# Fitting a nanobody to ribosomal protein L35a

The site in question on Hamiltosporidium ribosomal protein L35a poses a mixed chemical problem. Arginines and lysines lie beside aromatic and aliphatic side chains, on a surface built from strands, loops and a little helix. A binder has to cover the nonpolar parts without leaving charges or backbone polar groups buried and unpaired.

Target sequence: MQAVTREYDALHRTCVPATFFSYKRSLRKIYPKYALLRLPCVNTREQASKYVGHAVVSMCKGIENKGRISKVHGNSGVVVCRFKKNLAPRDIGSEVFVRLYKVEENEVFND

Starting nanobody (VHH): QVQLQESGGGLVQPGGSLRLSCAASGTIHEYSVLGWYRQAPGKERELVASIFDNGEAYYAESVEGRFTISRDNVKNTLYLQMNSLKPEDTAMYYCRDNFYPSWGQGTQVTVSS

Predicted complex (target, then binder):
Amino acid sequence: MQAVTREYDALHRTCVPATFFSYKRSLRKIYPKYALLRLPCVNTREQASKYVGHAVVSMCKGIENKGRISKVHGNSGVVVCRFKKNLAPRDIGSEVFVRLYKVEENEVFND
Amino acid sequence: QVQLQESGGGLVQPGGSLRLSCAASGTIHEYSVLGWYRQAPGKERELVASIFDNGEAYYAESVEGRFTISRDNVKNTLYLQMNSLKPEDTAMYYCRDNFYPSWGQGTQVTVSS
């Protein structure tokens, strides 16, 4: 417990907390590979575009899951993020942590 | 920018049914995923059901086949139809807009013989 709490505190100090609020969707299908994130004070496509390529981490149940913002979704400031392991539907509404630095796809997905 | 108010809870016997309502006061964002959550005493709050903007729904395993989430866009209201209720379903139930998340006071559901 103490080590997990310290890690979460470090993430809040070094990352922008974002809300995982949905998956990418089509008319009748949901794509769990593509998580939709909302960042605080990011409300336009231009603001969202600044985060494309940024590393992301999810700490569900204390287990680190690395991800990366791949593109902007729509015009309301939403970004699409891929994680090494797809986020579970039970975690919709939870926080993920957007790092202040960018990574290449191979740094996240080819370990 | 949206406020959600839960209602429809109550005391019911095992096997009974209840329908929860969640009224929205304001504009729900086009990307919003609406959800019902519950919290039993001494337990963590858990997702019960979600409804996406395209109408698709997700249910927790514990309620699959017994609960139905729905949304009336004319009345701007989210519903949870709960059938075949069990004592394990006893909890405070909350609705939530995951795009602009906040928690209300909830509505109590109690299932006891």
């Amino acid at each position: 417990m103490q080590a997990v709490t310290r890690e979460y505190d470090a993430l809040h100090r070094t990352c922008v907390p974002a809300t995982f609020f949905s998956y990418k969707r089509s008319l009748r299908k949901i794509y769990p590979k593509y998580a939709l994130l909302r960042l605080p004070c990011v409300n336009t496509r231009e603001q969202a575009s600044k985060y494309v390529g940024h590393a992301v981490v999810s700490m569900c149940k204390g287990i680190e899951n690395k991800g990366r913002i791949s593109k902007v979704h729509g015009n309301s400031g939403v970004v699409v993020c891929r994680f090494k392991k797809n986020l579970a539907p039970r975690d919709i509404g939870s926080e993920v942590f957007v790092r202040l630095y960018k990574v290449e796809e191979n740094e996240v997905f080819n370990d | 920018q949206v406020q959600l108010q839960e209602s429809g809870g109550g005391l019911v016997q095992p096997g009974g049914s209840l329908r929860l309502s969640c009224a929205a006061s304001g504009t729900i964002h086009e990307y919003s995923v609406l959800g019902w959550y519950r919290q039993a005493p001494g337990k963590e709050r858990e997702l019960v059901a979600s409804i996406f903007d395209n109408g698709e729904a997700y249910y927790a395993e514990s309620v699959e086949g017994r609960f139905t989430i729905s949304r009336d866009n004319v009345k701007n209201t989210l519903y949870l139809q709960m059938n075949s209720l069990k004592p394990e379903d006893t909890a405070m139930y909350y609705c939530r807009d995951n795009f602009y998340p906040s928690w209300g006071q909830g509505t109590q559901v109690t299932v006891s013989s």

All structures and outcomes here come from computation, and no affinity has been measured. Residues are numbered sequentially along each chain, without an antibody numbering scheme. Each mutant is made from the best design so far, called the template, and is compared with it.

## N54W

Predicted binding to the target under N54W is impaired. In CDR2, the binder's N54 hydrogen-bonds to the backbone of target S26. Tryptophan gives up that bond and lies against target R25 and I30. The binder's V33 gains contact with target I92, but its F52 and E56 both lose target I30, and F52 also loses target Y23. The large ring appears to trade away a specific polar interaction while unsettling its neighbours. The starting design remains the template.

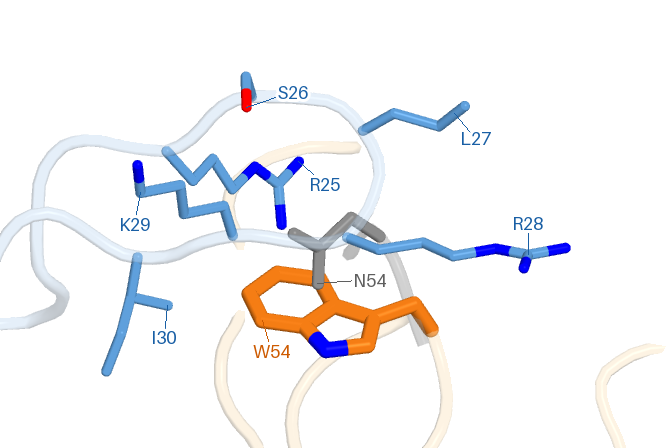
N54W beside target residues R25 to I30, with the old side chain in gray, the new one in orange and the target's residues in blue. The close-ups each come from a single predicted structure, whose polar contacts are dashed; the text follows the consensus of the predictions, so the two can differ.

## F99V

Modelled affinity following F99V decreases sharply. The binder's F99, in CDR3, rests against target F21, R38 and V78, a patch that offers an aromatic ring both nonpolar surface and an arginine to lie along. With valine, the complex cannot be placed reliably. Valine is hydrophobic too, but probably too short to span these partners. F99 stays.

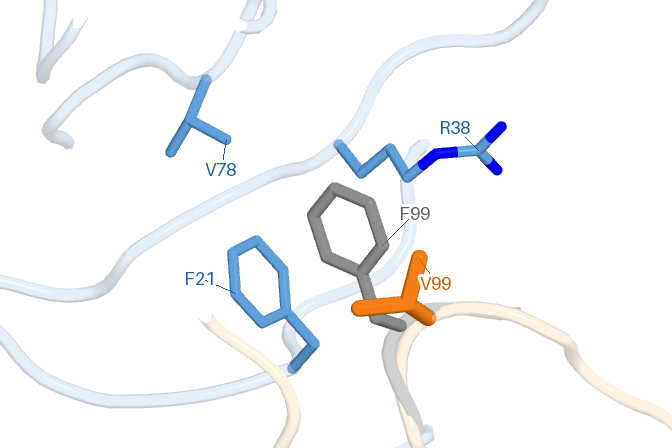
F99V laid onto the earlier design's pose, with target F21, R38 and V78.

## V33S

Predicted affinity after V33S is improved. In CDR1, the binder's V33 touches target S22, whereas serine makes a hydrogen bond to the backbone of target F21. The binder's Y31 also gains contact with target G74, and its P101 with target T19. A small hydroxyl seems to suit this strand, pairing with the backbone and perhaps letting the nearby loops settle closer. The V33S mutant becomes the template.

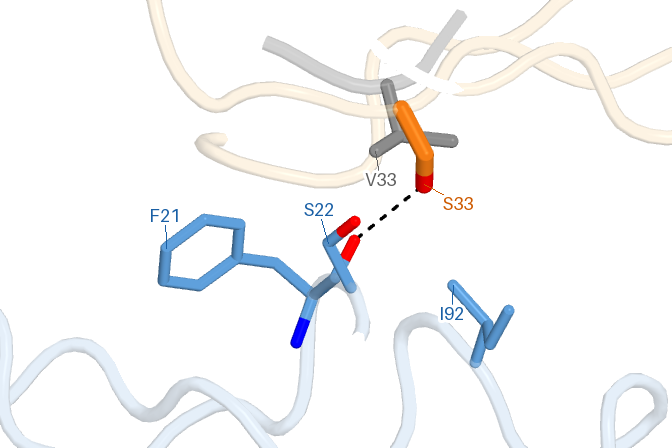
V33S with target F21, S22 and I92.

## N54G

N54G falls far short of the template in predicted binding. In the current template, the binder's N54 touches target R25 and hydrogen-bonds to the backbone of both S26 and K29. The glycine mutant yields no dependable binding geometry. Removing the side chain likely releases the hold on this target loop, and the added flexibility may cost something as well. The change is dropped.

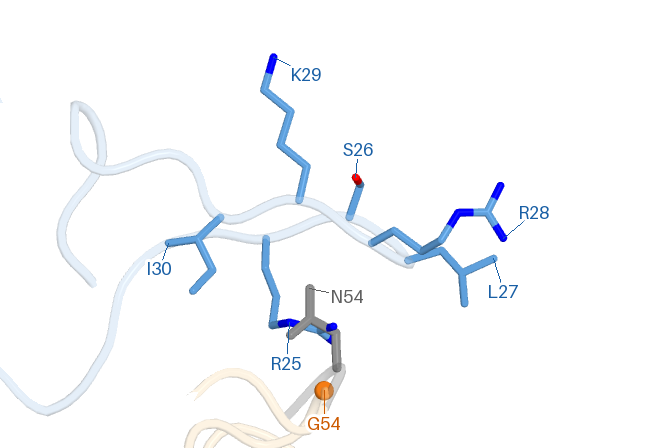
N54G with the target loop from R25 to I30.

## D53G

Introduced into the binder, D53G gives a computed affinity that is severely compromised. The binder's D53, in CDR2, sits against target R25 and forms a salt bridge with it. Glycine offers neither charge nor side-chain surface, and the model no longer settles on a trustworthy complex. Loss of the charge pair is a plausible cause, though glycine may also loosen the loop. D53 is kept.

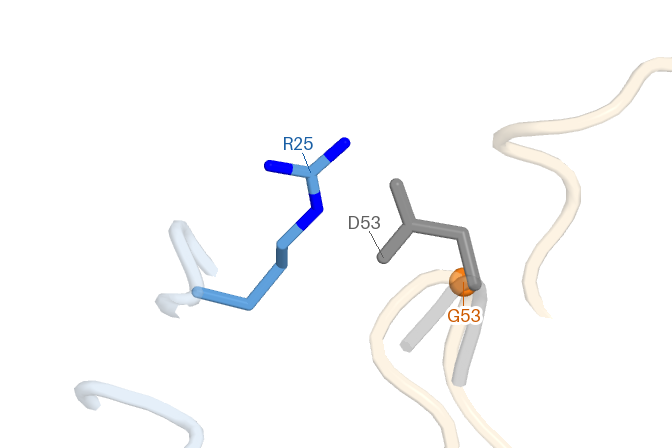
D53G superimposed on the earlier design's pose, with target R25.

## E56S

Binding under E56S is predicted to improve. The binder's E56, in CDR2, lies against target R28 without forming a salt bridge, and the shorter serine only grazes target R28 and I30. No new interaction accounts for the gain. One possibility is that a long, flexible carboxylate pays for lost water and lost freedom here without earning a charge pair in return. E56S joins V33S in the template.

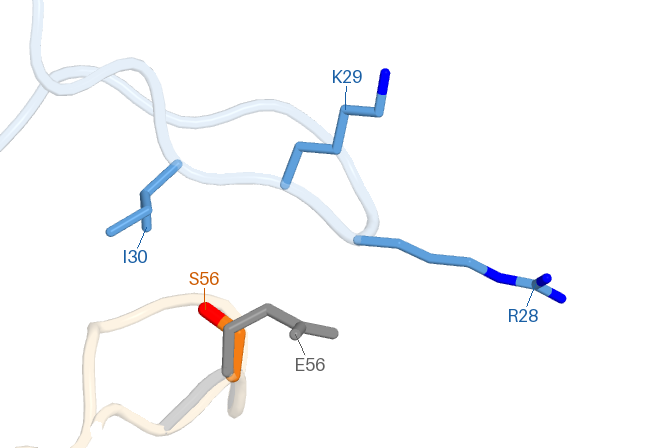
E56S with target R28, K29 and I30.

## F99D

Expected affinity following F99D drops steeply. The binder's F99 still covers target F21, R38 and V78, and in this template its backbone also hydrogen-bonds to R38. An aspartate might in principle pair with that arginine, but the mutant has no credible docked arrangement. Taken with F99V, this suggests that the patch needs a broad nonpolar side chain, for which a complementary charge is no substitute. The template is unchanged.

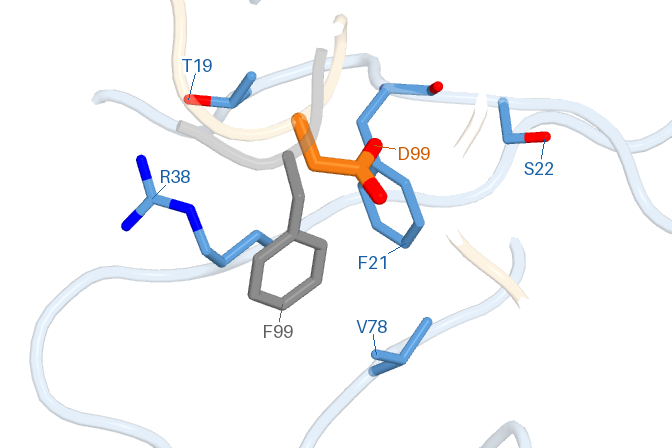
F99D placed on the earlier design's pose, with target T19, F21, S22, R38 and V78.

## H29Y

Predicted affinity after H29Y is reduced. The binder's H29, in CDR1, hydrogen-bonds to target S76. Tyrosine loses that bond and instead presses against target F21, S76 and V78. Meanwhile the binder's Y31 leaves target F21, G74 and V78 and picks up R25. The new ring seems to compete for surface that Y31 already covers, so the hydrogen bond is lost for little return. H29 stays.

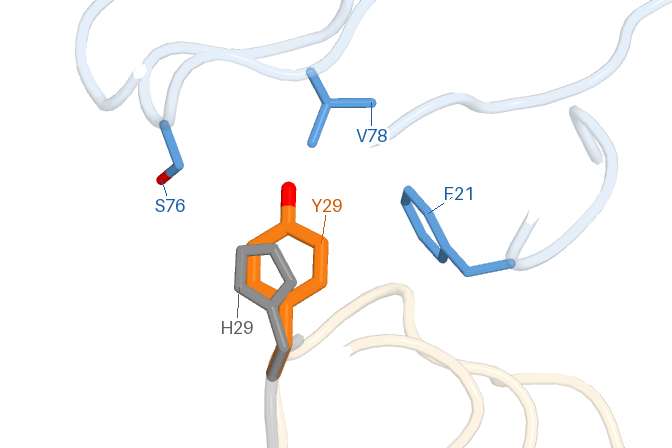
H29Y with target F21, S76 and V78.

## Y100F

Y100F roughly matches the template in modelled binding. At this CDR3 position of the binder, tyrosine and phenylalanine both lie against target R38. The ring appears to supply the contact, with little contribution from the hydroxyl. As the change brings no clear advantage, the template retains Y100.

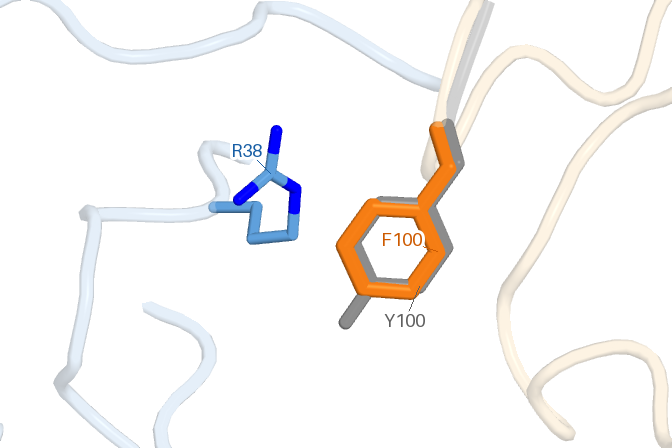
Y100F beside target R38.

## D53Y

D53Y gives a predicted affinity that is badly compromised. The binder's D53 pairs its negative charge with target R25, and with tyrosine in its place no convincing complex emerges. An aromatic ring can stack on an arginine, but it cannot make a salt bridge and needs more room. Glycine and tyrosine differ greatly in size and fare alike, which points to the missing carboxylate as the shared problem. The change is not carried forward.

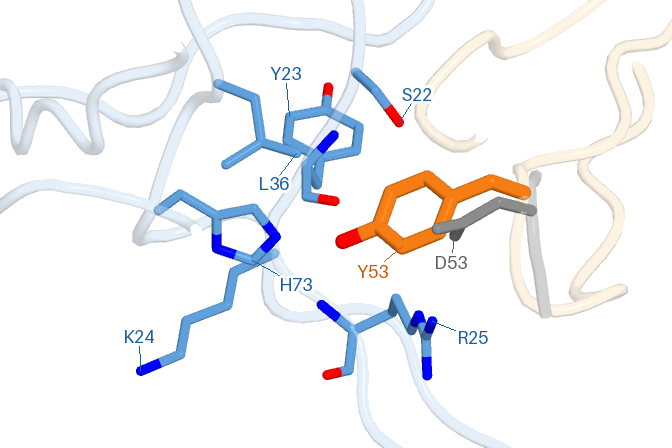
D53Y overlaid on the earlier design's pose, with target S22 to R25, L36 and H73.

## Y58W

Computed binding under Y58W is impaired. The binder's Y58, in CDR2, rests on target P89, and tryptophan keeps that ring-on-proline contact. The binder's framework residue Y37 even gains a hydrogen bond to the backbone of target I92. The contacts therefore do not explain the decline, although the larger ring finds no additional partner. Y58 remains.

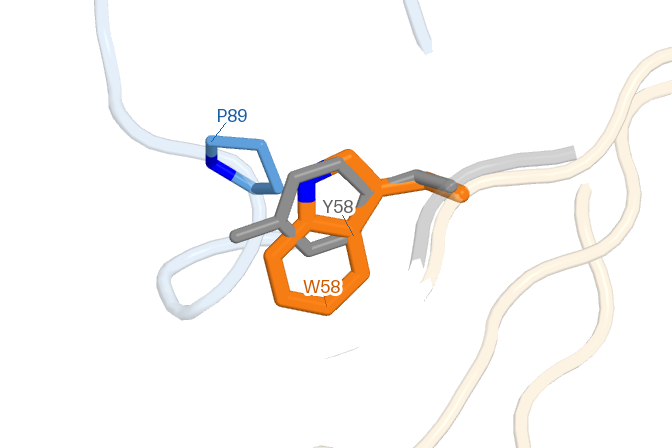
Y58W beside target P89.

## N54K

Modelled affinity following N54K decreases greatly. The binder's N54 now touches target R25 and L27 while bonding to the backbone of S26 and K29. Lysine lies along S26 and L27 but makes neither bond. The binder's H29 loses its bond to target S76, and its D53 loses close packing with target R25. Gains elsewhere, from binder Y37, F52 and R96 to target I92, S22 and G93 respectively, do not compensate.

A positive charge may be unwelcome beside this basic loop, but what lysine, glycine and tryptophan all lack is the asparagine amide, the likelier common cause. N54 is kept.

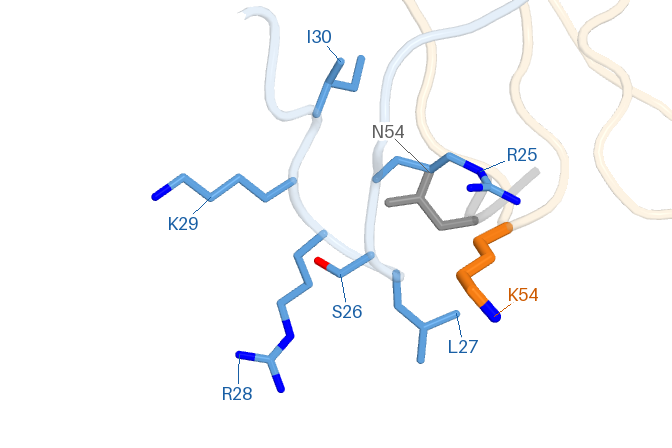
N54K with target residues R25 to I30.

## N98M

Predicted affinity after N98M is much reduced. In CDR3, the binder's N98 fits against target F21, I92 and G93, and methionine meets the same residues. The differences lie around it: binder R96 loses its bond to the backbone of target I92, binder L47 leaves target P89, and binder P101 leaves target G93. Binder Y37 gains a bond to the I92 backbone. The longer side chain may be nudging the surrounding interface out of position, so the template keeps N98.

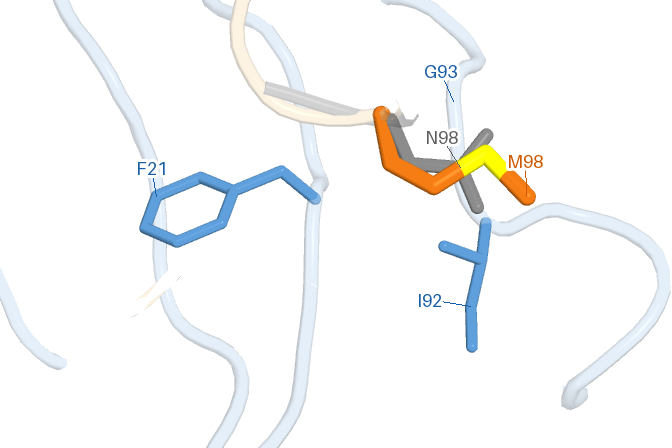
N98M with target F21, I92 and G93.

## R96L

R96L is predicted to underperform the template by a wide margin. The binder's R96, in CDR3, hydrogen-bonds to the backbone of target I92. Leucine is shorter, has no side-chain donor and makes no lasting contact with the target. Binder Y37 again bonds to the I92 backbone, without restoring predicted binding. The position seems to need both reach and a polar tip, and R96 stays.

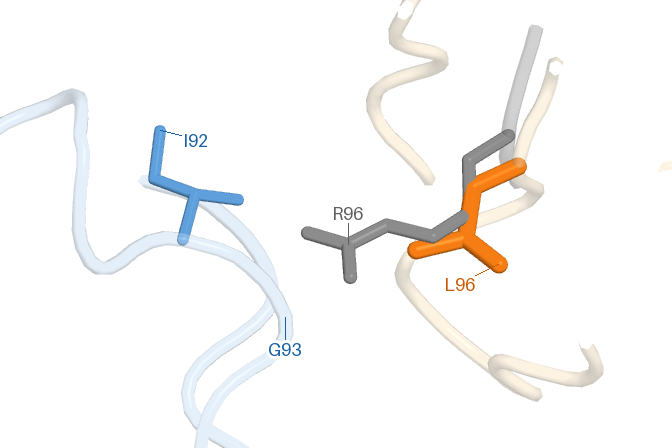
R96L with target I92 and G93.

## H29T

H29T gives an expected affinity that is heavily compromised. Threonine loses the bond that the binder's H29 makes to target S76 and has no consistent target contact. Binder Y31 leaves target G74, binder L47 leaves target P89, and binder R96 exchanges its bond to target I92 for contact with G93, while binder Y37 bonds to the I92 backbone.

Both tyrosine and threonine lose the bond to S76 despite carrying a hydroxyl, so histidine's length and geometry probably matter. The change is discarded.

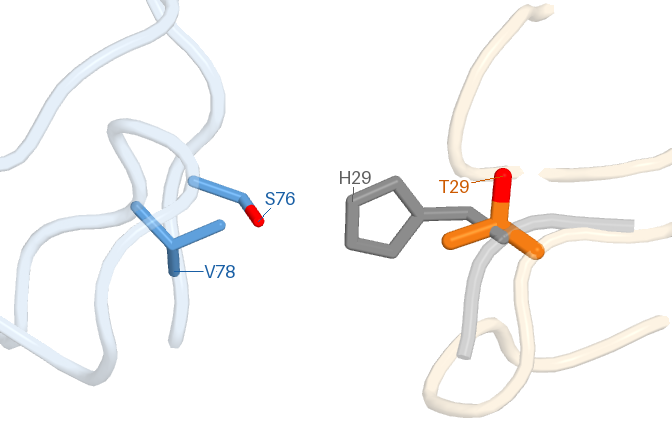
H29T with target S76 and V78.

## F52S

Predicted binding under F52S is strongly impaired. The binder's F52, in CDR2, nestles against target Y23, I30 and I92, linking residues far apart in the target's sequence. The serine mutant cannot be positioned with any certainty. A small polar side chain would presumably leave this hydrophobic cluster uncovered. F52 is retained.

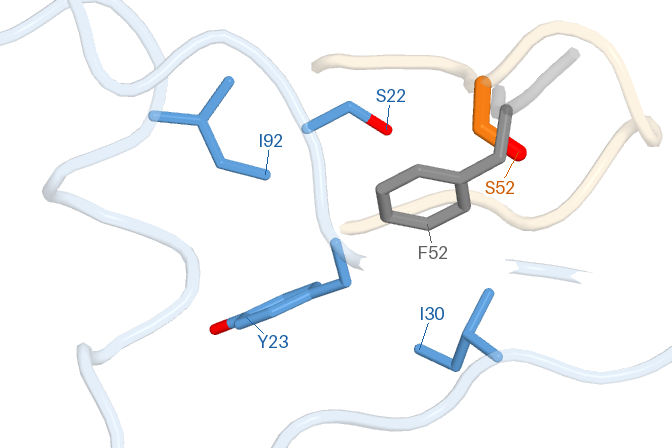
F52S with target S22, Y23, I30 and I92.

## S33L

Computed affinity following S33L decreases markedly. The binder's S33 hydrogen-bonds to the backbone of target F21, and leucine replaces that bond with contacts to target S22 and I92. Binder H29 loses its bond to target S76, binder Y31 shifts from target G74 to S76, and binder L47 leaves target P89. New contacts from binder F52 to target R25 and from binder Y37 to the I92 backbone do not offset this.

Serine leads both valine and leucine in the predictions, suggesting a tight, polar spot. S33 stays.

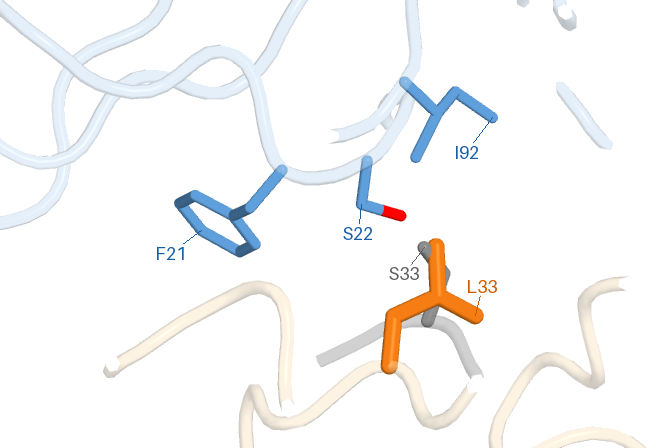
S33L with target F21, S22 and I92.

## The resulting design

The best design overall carries V33S/E56S. Its predicted binding is far better than that of the starting nanobody, and its interface is modelled with confidence.

Final sequence: QVQLQESGGGLVQPGGSLRLSCAASGTIHEYSSLGWYRQAPGKERELVASIFDNGSAYYAESVEGRFTISRDNVKNTLYLQMNSLKPEDTAMYYCRDNFYPSWGQGTQVTVSS

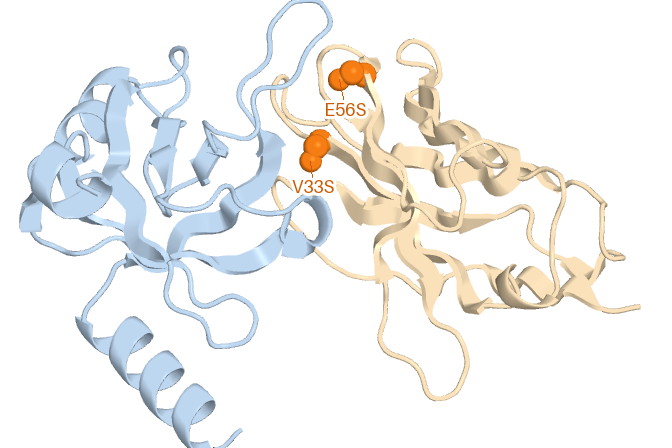
The whole final complex, with the target in pale blue, the binder in pale orange and the side chains changed by V33S/E56S as orange spheres.

## What this target wants

The predictions favor aromatic rings over the target's nonpolar patches: binder F52 against target Y23, I30 and I92, and binder F99 against target F21, R38 and V78. Binder Y31 also covers target F21 and V78, though it is never changed here. Tyrosine is preferred to tryptophan at binder position 58, while position 100 accepts tyrosine or phenylalanine.

Around these rings, the predictions favor closely matched polar groups. Binder D53 supplies a carboxylate for target R25, and binder H29 a hydrogen bond to target S76. Binder S33, N54 and R96 bond to the target's backbone at F21, S26/K29 and I92 respectively. The compact N98 is preferred to methionine, and serine to glutamate at position 56.

The changes to avoid, on these predictions, are those that shrink the rings at binder positions 52 and 99, remove the charge at 53, or trade a well-placed hydrogen bond for bulk. Added hydrophobic contact tends not to pay on this surface when it displaces interactions that the neighbouring residues already make.